# Reading the interface of a minibinder against a sensor histidine kinase

Target sequence, from a Peribacillus sensor histidine kinase: MQDETTEIIEALRHLSWELRPSVLDDLGLLPAIRSLLVQFSEHHHIKVHFDCYLNYRLNTNKEITIYRIIQEALTNIRKYAQTEDATVTIREIEEEVHVEIEDKGKGFNVEKVTRGVGLFSMEERARASGGNLILHSGEGKGTKVILRMPL

Starting minibinder, 63 residues: QEPERPPFYLTLGIRDLDDAEAVRIAREHAREYDLSGPIAVTYRDRRGRLRRAPFTVRARVRQ

Predicted starting complex, target first:
Amino acid sequence: MQDETTEIIEALRHLSWELRPSVLDDLGLLPAIRSLLVQFSEHHHIKVHFDCYLNYRLNTNKEITIYRIIQEALTNIRKYAQTEDATVTIREIEEEVHVEIEDKGKGFNVEKVTRGVGLFSMEERARASGGNLILHSGEGKGTKVILRMPL
Amino acid sequence: QEPERPPFYLTLGIRDLDDAEAVRIAREHAREYDLSGPIAVTYRDRRGRLRRAPFTVRARVRQ
């Protein structure tokens, strides 16, 4: 348990978190997100409530975009929210895919943590897929990340 | 704490906006998500520069 084994396990987990999972390529977006959420919840003791209302595959770029934005939003929750719960929702509304990631934690001043929250990376990923990203947060009011993109 | 409440921070991942467009979009979003009080919206203008525009949304009044 002490230093070396724990450090190796955490390094492997960090590498796995950063790499594109084969589950996404092999089985699709939903199984990949479920695997991501199990891994996240086990390591950080944050329950993530996941509701997905899509019953079909999206093209590869859109699935990767959704996966990476969820991943980055969860990283922000771990780092900044100081909360034990989060929600991820995916649904189709009027020929768009809407993805929302929400926590009711501390929130933050975006101007003070802009680089550290991966906002520009998420924005660029959304734009590359023809979509857009809106983030809102307030100190003591939680944070919500909303991705909207065309089908 | 009467002098100022911290605002909601809203970032638009939409390019090529001016202040009026950014505030309009942010106000519509605030209404949709029931956000009220002071808001600071951050957006990118047509030159790619980050801009900030403050505004306020009144809370809904219950009848």
């Amino acid at each position: 348990m002490q230093d070396e084994t724990t450090e190796i396990i955490e390094a492997l987990r960090h590498l796995s978190w950063e790499l594109r999972p084969s589950v996404l390529d092999d089985l699709g977006l939903l199984p990949a997100i479920r695997s991501l959420l199990v891994q996240f919840s086990e390591h950080h003791h944050i329950k993530v409530h996941f509701d997905c209302y899509l019953n079909y595959r999206l093209n590869t770029n859109k699935e990767i975009t959704i996966y990476r934005i969820i991943q980055e939003a969860l990283t922000n929750i771990r780092k900044y929210a100081q909360t034990e719960d989060a929600t991820v929702t995916i649904r189709e509304i009027e020929e768009e895919v809407h993805v929302e990631i929400e926590d009711k934690g501390k929130g933050f001043n975006v101007e003070k943590v802009t680089r550290g929250v991966g906002l520009f990376s998420m924005e660029e990923r959304a734009r590359a897929s023809g979509g857009n990203l809106i983030l809102h947060s307030g100190e003591g009011k939680g944070t919500k990340v909303i991705l909207r993109m065309p089908l | 704490q009467e002098p100022e409440r911290p605002p909601f921070y809203l970032t638009l991942g939409i390019r090529d906006l001016d202040d009026a467009e950014a505030v309009r979009i942010a106000r519509e979003h605030a209404r949709e998500y029931d956000l009220s009080g002071p808001i600071a919206v951050t957006y990118r203008d047509r030159r790619g520069r980050l801009r900030r525009a403050p505004f306020t949304v009144r809370a809904r009044v219950r009848q």

The site centres on a target strand running from Asn132 to Gly138. The binder lays its first strand and the following loop alongside, with backbone hydrogen bonds from Tyr9, Thr11 and Gly13 to target Ser137, Leu135 and Leu133. Binder His29 and Tyr33 reach from a helix onto the target's sheet around His136. Nearby target helices offer hydrophobic Val110 and Leu119 and charged Glu111, Glu123, Glu124 and Arg127. Throughout, residues numbered 100 or higher are the target's, and the rest are the binder's.

All structures and binding changes here are computed predictions, with nothing measured in a laboratory. Each mutant is built on and compared with the current lead, which begins as the starting design.

## L10F, I14L and H29W

True or false: L10F, I14L and H29W together weaken predicted binding. True, and by a wide margin, so the starting design stays.

Binder Leu10 and His29 both rest against target Ile134 and His136, with His29 also hydrogen bonding to His136, while Ile14 meets Asn132. The mutant cannot be placed reliably on the target. Two larger rings may crowd the same patch, but no single replacement can be blamed.

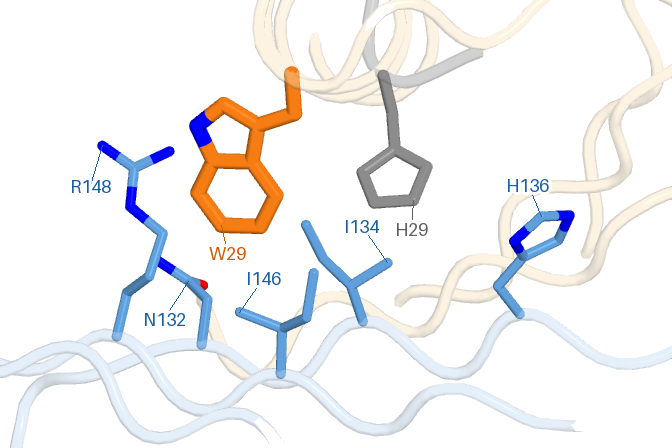
H29W near target Ile134, His136 and Ile146, with the old side chain gray, the new one orange and target residues blue. Here and below, any dashes link polar atoms that lie close in one sampled model; the text counts only contacts that most of the models share.

## I14E, L35F and L50V

What is the verdict on I14E, L35F and L50V: tighter, looser or the same? Far looser in the prediction, and the set is dropped.

In the lead, binder Ile14, Leu35 and Leu50 touch target Asn132, His136 and Phe120, respectively. Adding a charge, enlarging one leucine and shortening another could each disturb this packing. With no dependable bound structure for the mutant, the cause remains open.

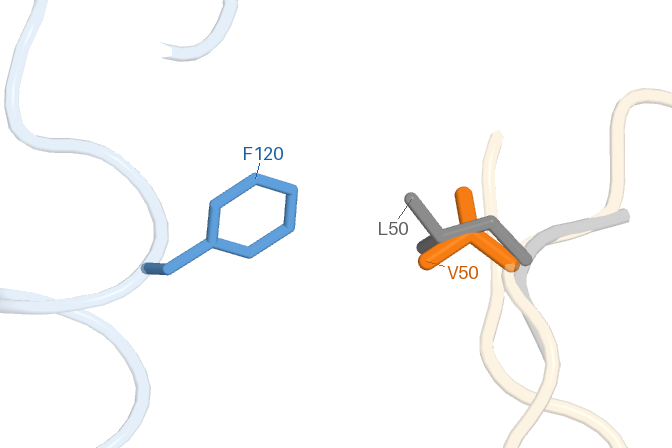
L50V beside target Phe120, with the mutant laid onto the earlier design's pose.

## T11P, R15E and D19R

True or false: T11P, R15E and D19R would boost affinity. False; predicted affinity falls sharply, and none is kept.

Binder Thr11 pairs its backbone with target Leu135, Arg15 lies against Arg127, and Asp19 has no lasting target contact. Proline lacks an amide hydrogen and fits strands poorly, making it a reasonable suspect. However, the mutant's placement is uncertain, and two charge reversals accompany the proline.

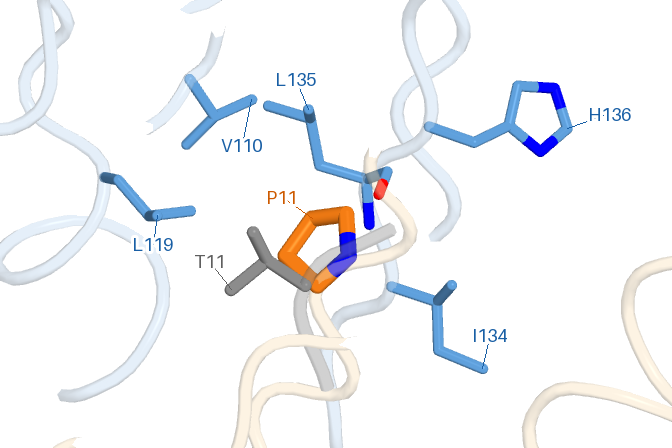
T11P near target Leu119 and Leu135, with the mutant superimposed on the earlier design's pose.

## L10I

Is L10I an upgrade over the current lead? Yes, predicted binding improves, and this mutant becomes the lead.

Binder Leu10 packs against target Ile134 and His136, whereas Ile10 only grazes these and Leu135. Elsewhere, binder Phe8 gains contact with His136, Tyr9 touches and hydrogen bonds to Glu111, and Leu50 leaves Phe120. Isoleucine branches close to the backbone and favors strands, so the benefit may come from a better-seated strand.

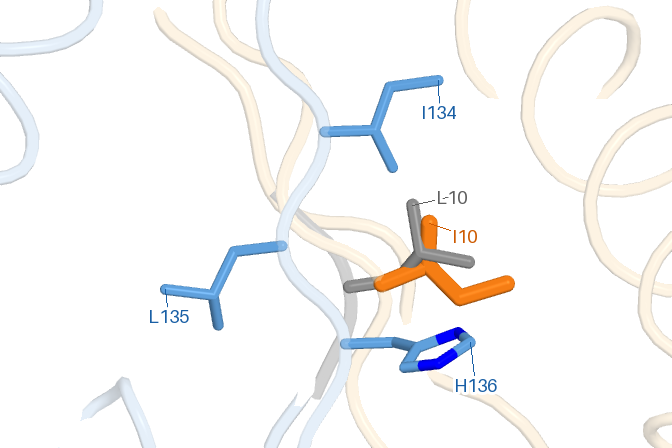
L10I opposite target Ile134, Leu135 and His136.

## Y9S

Relative to the current lead, is the Y9S mutant a tighter or a looser binder? Looser, as modelled, so Tyr9 stays.

The binder's tyrosine spans target Asn109, Val110 and Glu111, hydrogen bonding to the first and last. The much smaller serine retains only the Val110 contact and the backbone pairing with Ser137. Lost reach is a tempting explanation, though one replacement cannot establish it.

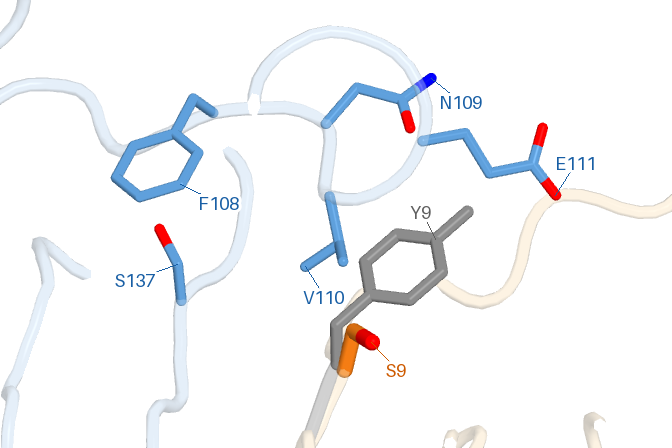
Y9S beside target Asn109, Val110, Glu111 and Ser137.

## Y9N

Were the binder to carry Y9N, how would it fare against the current lead? It is predicted to bind about equally well, and the lead is unchanged.

Binder Asn9 keeps target Val110 and Ser137 and gives up Asn109 and Glu111, just as serine does. These contacts therefore do not explain why serine fares worse, and the tyrosine's extra interactions appear dispensable.

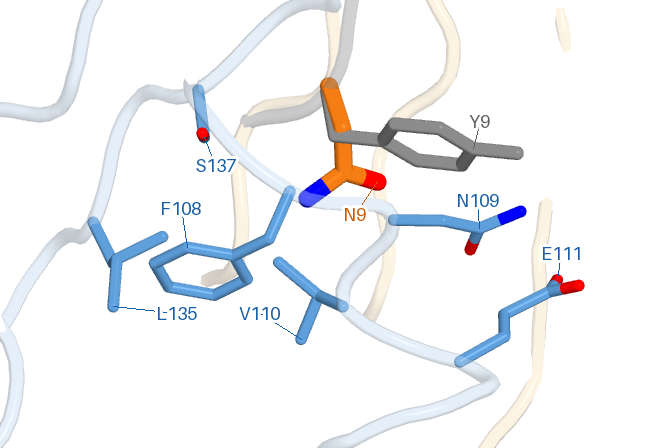
Y9N near target Asn109, Val110, Glu111 and Ser137.

## T11L

True or false: T11L makes the design a weaker binder. False; its predicted binding is stronger, and it becomes the current lead.

Like threonine, binder Leu11 touches target Leu119 and pairs with the Leu135 backbone. A longer, wholly nonpolar side chain plausibly suits Leu119 better. The wider interface also shifts: binder Leu50 regains Phe120, Phe8 loses His136 and Ser137, and Tyr9 loses its hydrogen bond to Glu111.

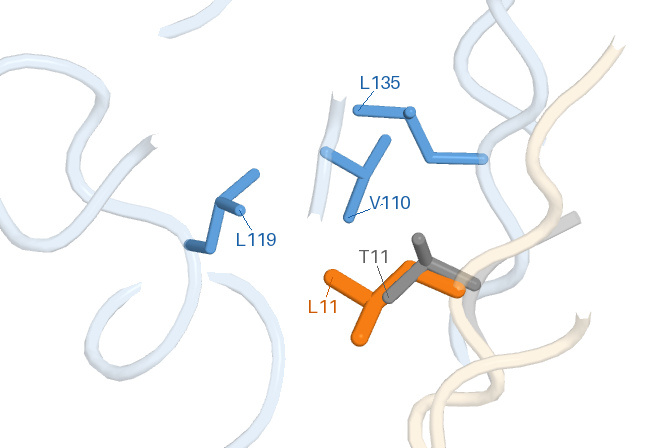
T11L among target Val110, Leu119 and Leu135.

## Y9N alongside Leu11

With Leu11 in the binder, does Y9N give tighter, looser or the same binding? About the same in the prediction, so it is not adopted.

Binder Asn9 loses target Asn109 and Glu111 but keeps Val110 and the strand pairing, adding a hydrogen bond to the Ser137 backbone. Binder Phe8 picks up His136, Ser137 and Gly138, while Arg52 stops packing against Glu111. The gains and losses may cancel.

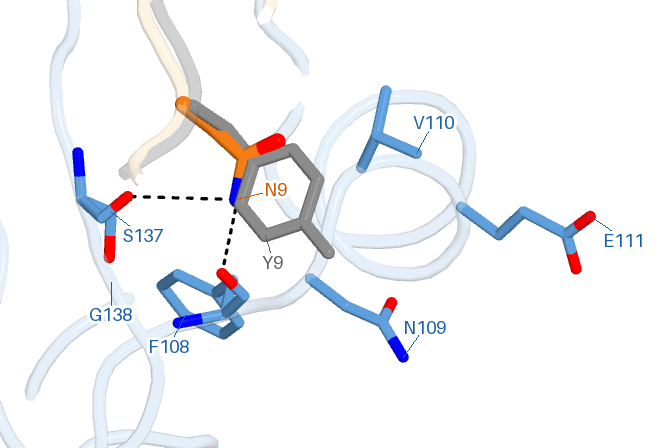
Y9N with target Asn109, Val110, Glu111, Ser137 and Gly138.

## P7Q, I10V and H29L

True or false: P7Q, I10V and H29L would raise affinity. False; computed affinity drops steeply, and the lead stands.

Binder positions 7 and 10 only brush the target before and after. Leu29 still meets target Ile134 but cannot make histidine's hydrogen bond to His136. Farther away, binder Arg15 loses a salt bridge to Glu123, and Arg44 and Leu50 leave Phe120. The missing hydrogen bond may matter, but its effect is not isolated.

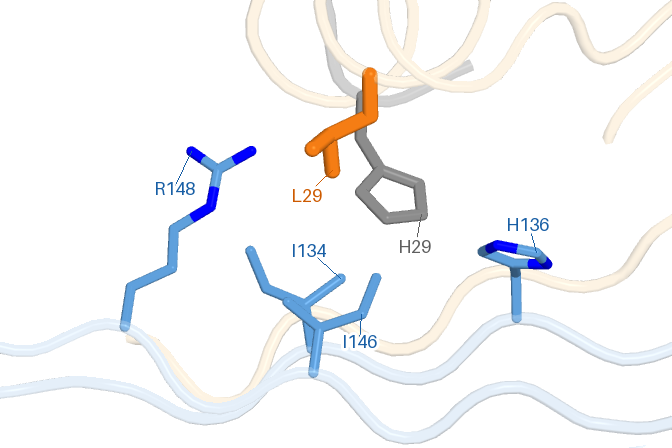
H29L facing target Ile134, His136, Ile146 and Arg148.

## L12M, R15N and R52K

Is the combination of L12M, R15N and R52K an upgrade? No, it is a predicted downgrade and is set aside.

Binder Met12 only skims target Ile134, where leucine is well seated. Asn15 lacks the salt bridges that Arg15 makes with Glu123 and Glu124, although it removes a positive charge near Arg127. Lys52 still touches Glu111 but without arginine's salt bridge. Looser packing and lost charge pairing could both contribute.

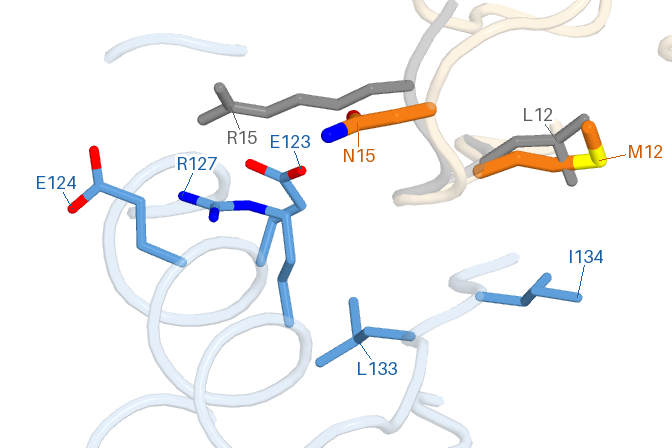
R15N and L12M with target Glu123, Glu124, Arg127, Leu133 and Ile134.

## F8W, L11K and T42I

Compared with the current lead, does a mutant with F8W, L11K and T42I bind more tightly or more loosely? More tightly, as modelled, and all three replacements pass into the new lead.

Binder Trp8 keeps phenylalanine's contact with target Lys141 and extends to His136 and Ser137. Lys11 preserves the Leu119 contact and Leu135 pairing, adds Val110, and forms a salt bridge with Glu123. Lysine seems suited to this spot, offering a hydrocarbon stem to the nonpolar residues and a positive tip to the acid.

Binder Ile42 settles against Val110 and Glu111, whereas threonine scarcely reaches Glu111. Meanwhile, Arg15 loses its bridge to Glu123, and Arg44 and Leu50 come away from Phe120. The credit belongs to the three replacements as a set.

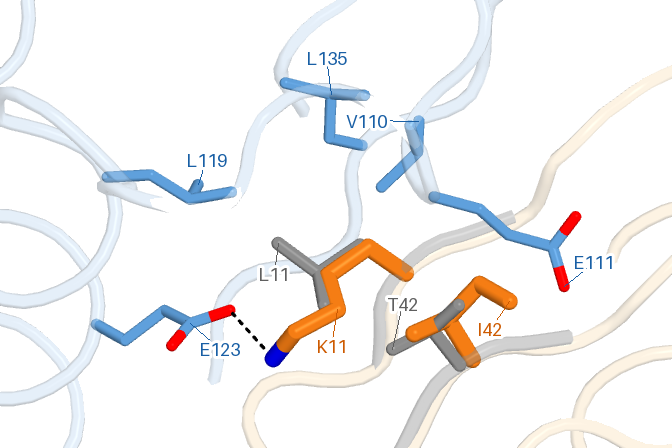
L11K and T42I with target Val110, Glu111, Leu119, Glu123 and Leu135.

## I14L

If the binder carried I14L, how would it compare with the current lead? Its predicted binding is on par, so Ile14 remains.

Both side chains lie against target Asn132, and Leu14 adds a hydrogen bond through its backbone. This binder loop position seems indifferent to where the side chain branches, and the added bond brings no evident benefit.

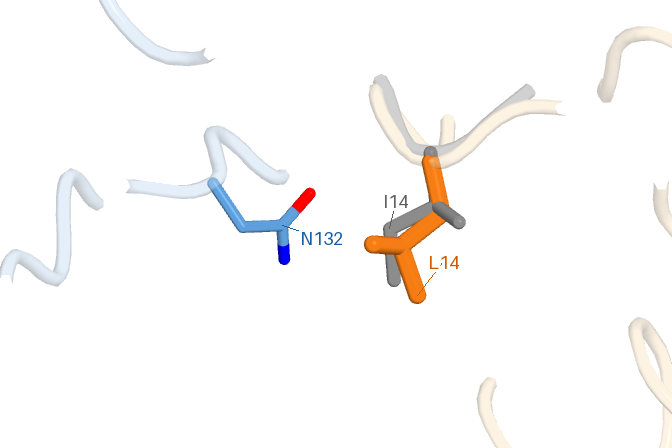
I14L next to target Asn132.

## R15M

True or false: R15M weakens binding. False; predicted binding barely shifts, and the replacement is not kept.

In this lead, binder Arg15 sits near the similarly positive target Arg127. Methionine removes that charge and rests against Arg127 instead. The exchange looks favorable, so the level result suggests that any repulsion costs little.

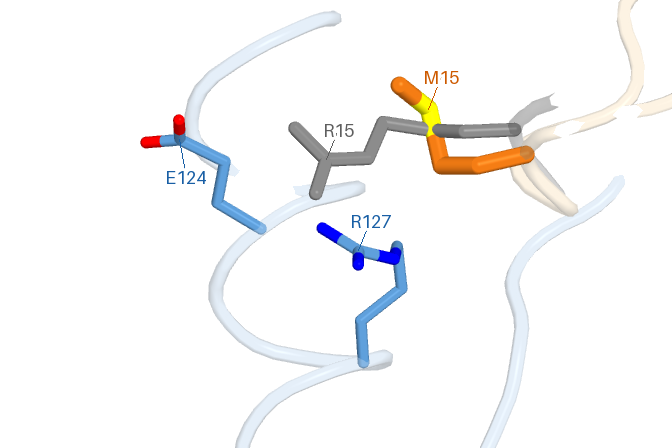
R15M near target Glu124 and Arg127.

## P6A, I14V and R15Y

Tighter, looser or the same: what do P6A, I14V and R15Y give? Much the same computed binding, leaving the lead in place.

Binder Ala6 gives up proline's faint contact with target Glu139 and Lys141. Val14 stays against Asn132 and adds a backbone hydrogen bond. Tyr15 lies along Glu124 and Arg127, hydrogen bonding to the glutamate. The interface looks richer, but these contacts yield no net gain.

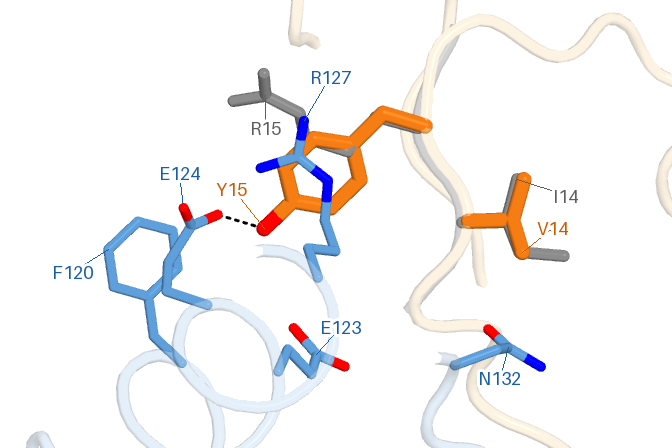
R15Y and I14V near target Glu124, Arg127 and Asn132.

## Y9F

True or false: Y9F would increase affinity. False; predicted affinity stays level, and Tyr9 is retained.

Without the hydroxyl, binder Phe9 loses the hydrogen bond to target Asn109 and the contact with Glu111. Its ring still covers Asn109 and Val110, and its backbone still pairs with Ser137. As with Y9N, the hydroxyl appears to contribute little.

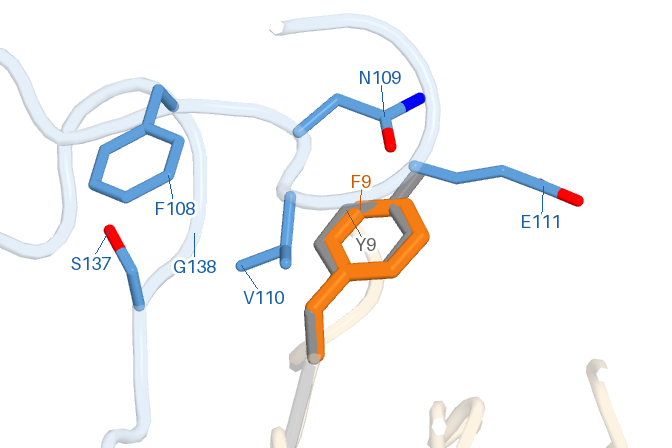
Y9F beside target Asn109, Val110, Glu111 and Ser137.

## Y33F

Does Y33F improve on the current lead? No, it is a sideways move in predicted binding and is not carried forward.

Binder Tyr33 hydrogen bonds to target Glu100 and Arg148. Phenylalanine forfeits those bonds but stays packed against Glu100, His136 and Lys144. The hydroxyl may earn little because these charged partners can bond to water instead.

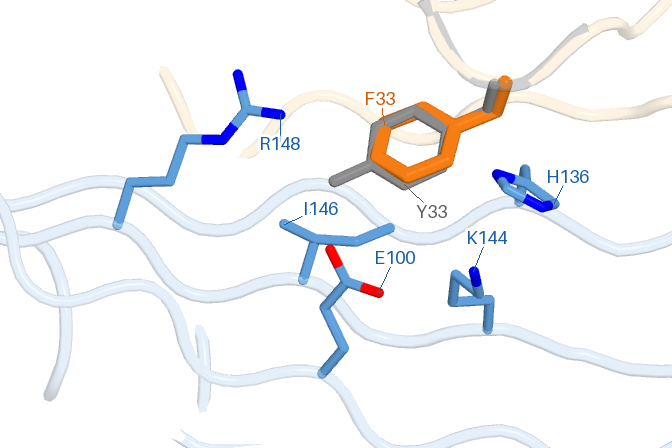
Y33F among target Glu100, His136, Lys144 and Arg148.

## R5Y, Y9F and L35F

Against the current lead, is the mutant with R5Y, Y9F and L35F tighter or looser? Looser, by prediction, so it is discarded.

Binder Tyr5 removes a positive charge near target Lys141 and lightly touches Val110. Phe9 loses the Asn109 hydrogen bond and Glu111 but spreads onto Phe108, Val113 and Leu135, among others. Phe35 meets His136 as leucine does, while His29 loses Ile146. The contacts do not clearly explain the decline. Since Y9F alone is neutral, suspicion falls on R5Y, L35F or the combination.

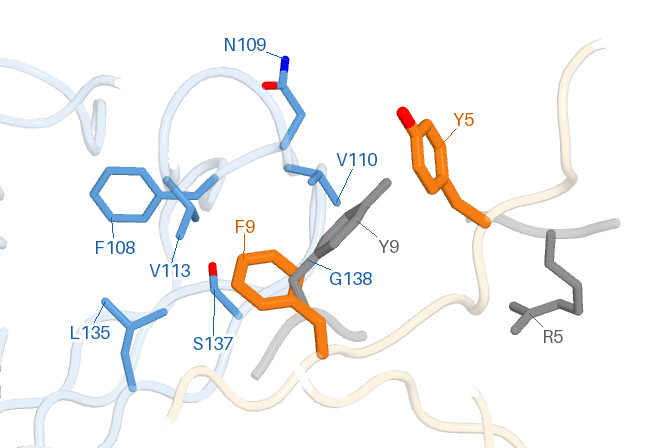
Y9F and R5Y with target Phe108, Asn109, Val110, Val113 and Leu135.

## I14V

Were the binder to carry I14V alone, how would it fare? Its expected binding matches the current lead's, and Ile14 stays.

The shorter binder Val14 trades packing against target Asn132 for a backbone hydrogen bond to it. Together with I14L, this suggests that the loop accepts several aliphatic side chains equally well.

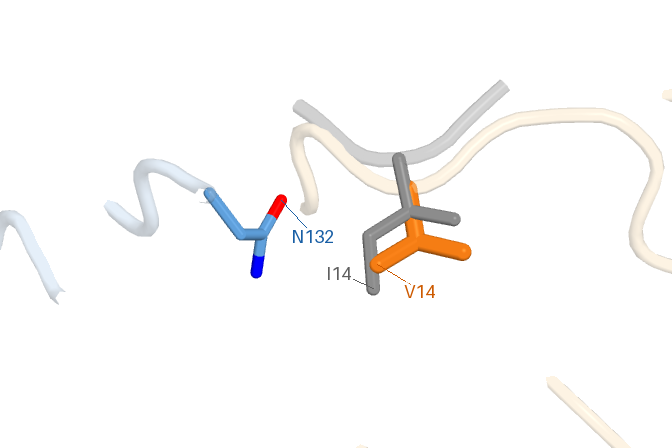
I14V beside target Asn132.

## The resulting design

The best design carries F8W, L10I, T11K (by way of leucine) and T42I. Its predicted binding is far better than the starting design's, and its interface is modelled with confidence.

Final sequence: QEPERPPWYIKLGIRDLDDAEAVRIAREHAREYDLSGPIAVIYRDRRGRLRRAPFTVRARVRQ

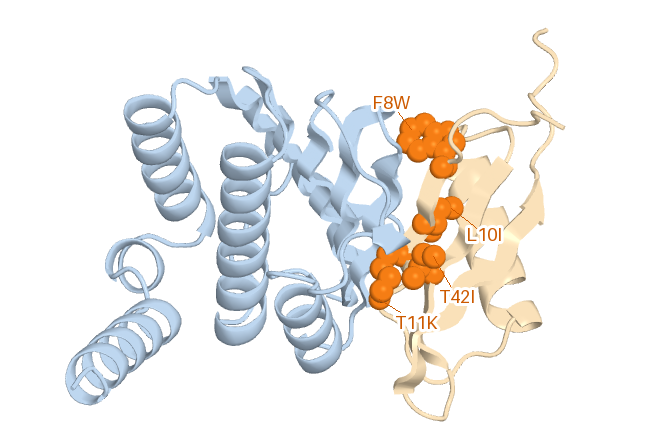
The whole final complex, with the target pale blue, the binder pale orange and side chains that differ from the start as orange spheres.

## What this target wants from a binder

The predictions favor a binder that extends the target's sheet, pairing the backbone at positions 9, 11 and 13 with target Ser137, Leu135 and Leu133. Isoleucine is preferred to leucine at binder position 10, and leucine to threonine at 11, facing target Leu119. Better still is a combination: Lys11 reaching target Glu123, a broad Trp8 ring over His136, Ser137 and Lys141, and nonpolar Ile42 against Val110 and Glu111.

The favored design also keeps binder Leu12 on target Ile134, His29 hydrogen bonded to His136, Leu35 beside that same histidine, and Arg52 paired with Glu111. Mutants altering these fare worse, though always with other replacements present. The same caution applies to avoiding proline in the pairing strand, acidic residues at 14 and 15, and larger rings at 10, 29 and 35.

Other binder positions allow more freedom. Predicted binding holds with asparagine or phenylalanine at 9 (though not serine), leucine or valine at 14, methionine at 15, and phenylalanine at 33. At these positions, a hydrogen bond gained or lost is a poor guide to what the predictions favor.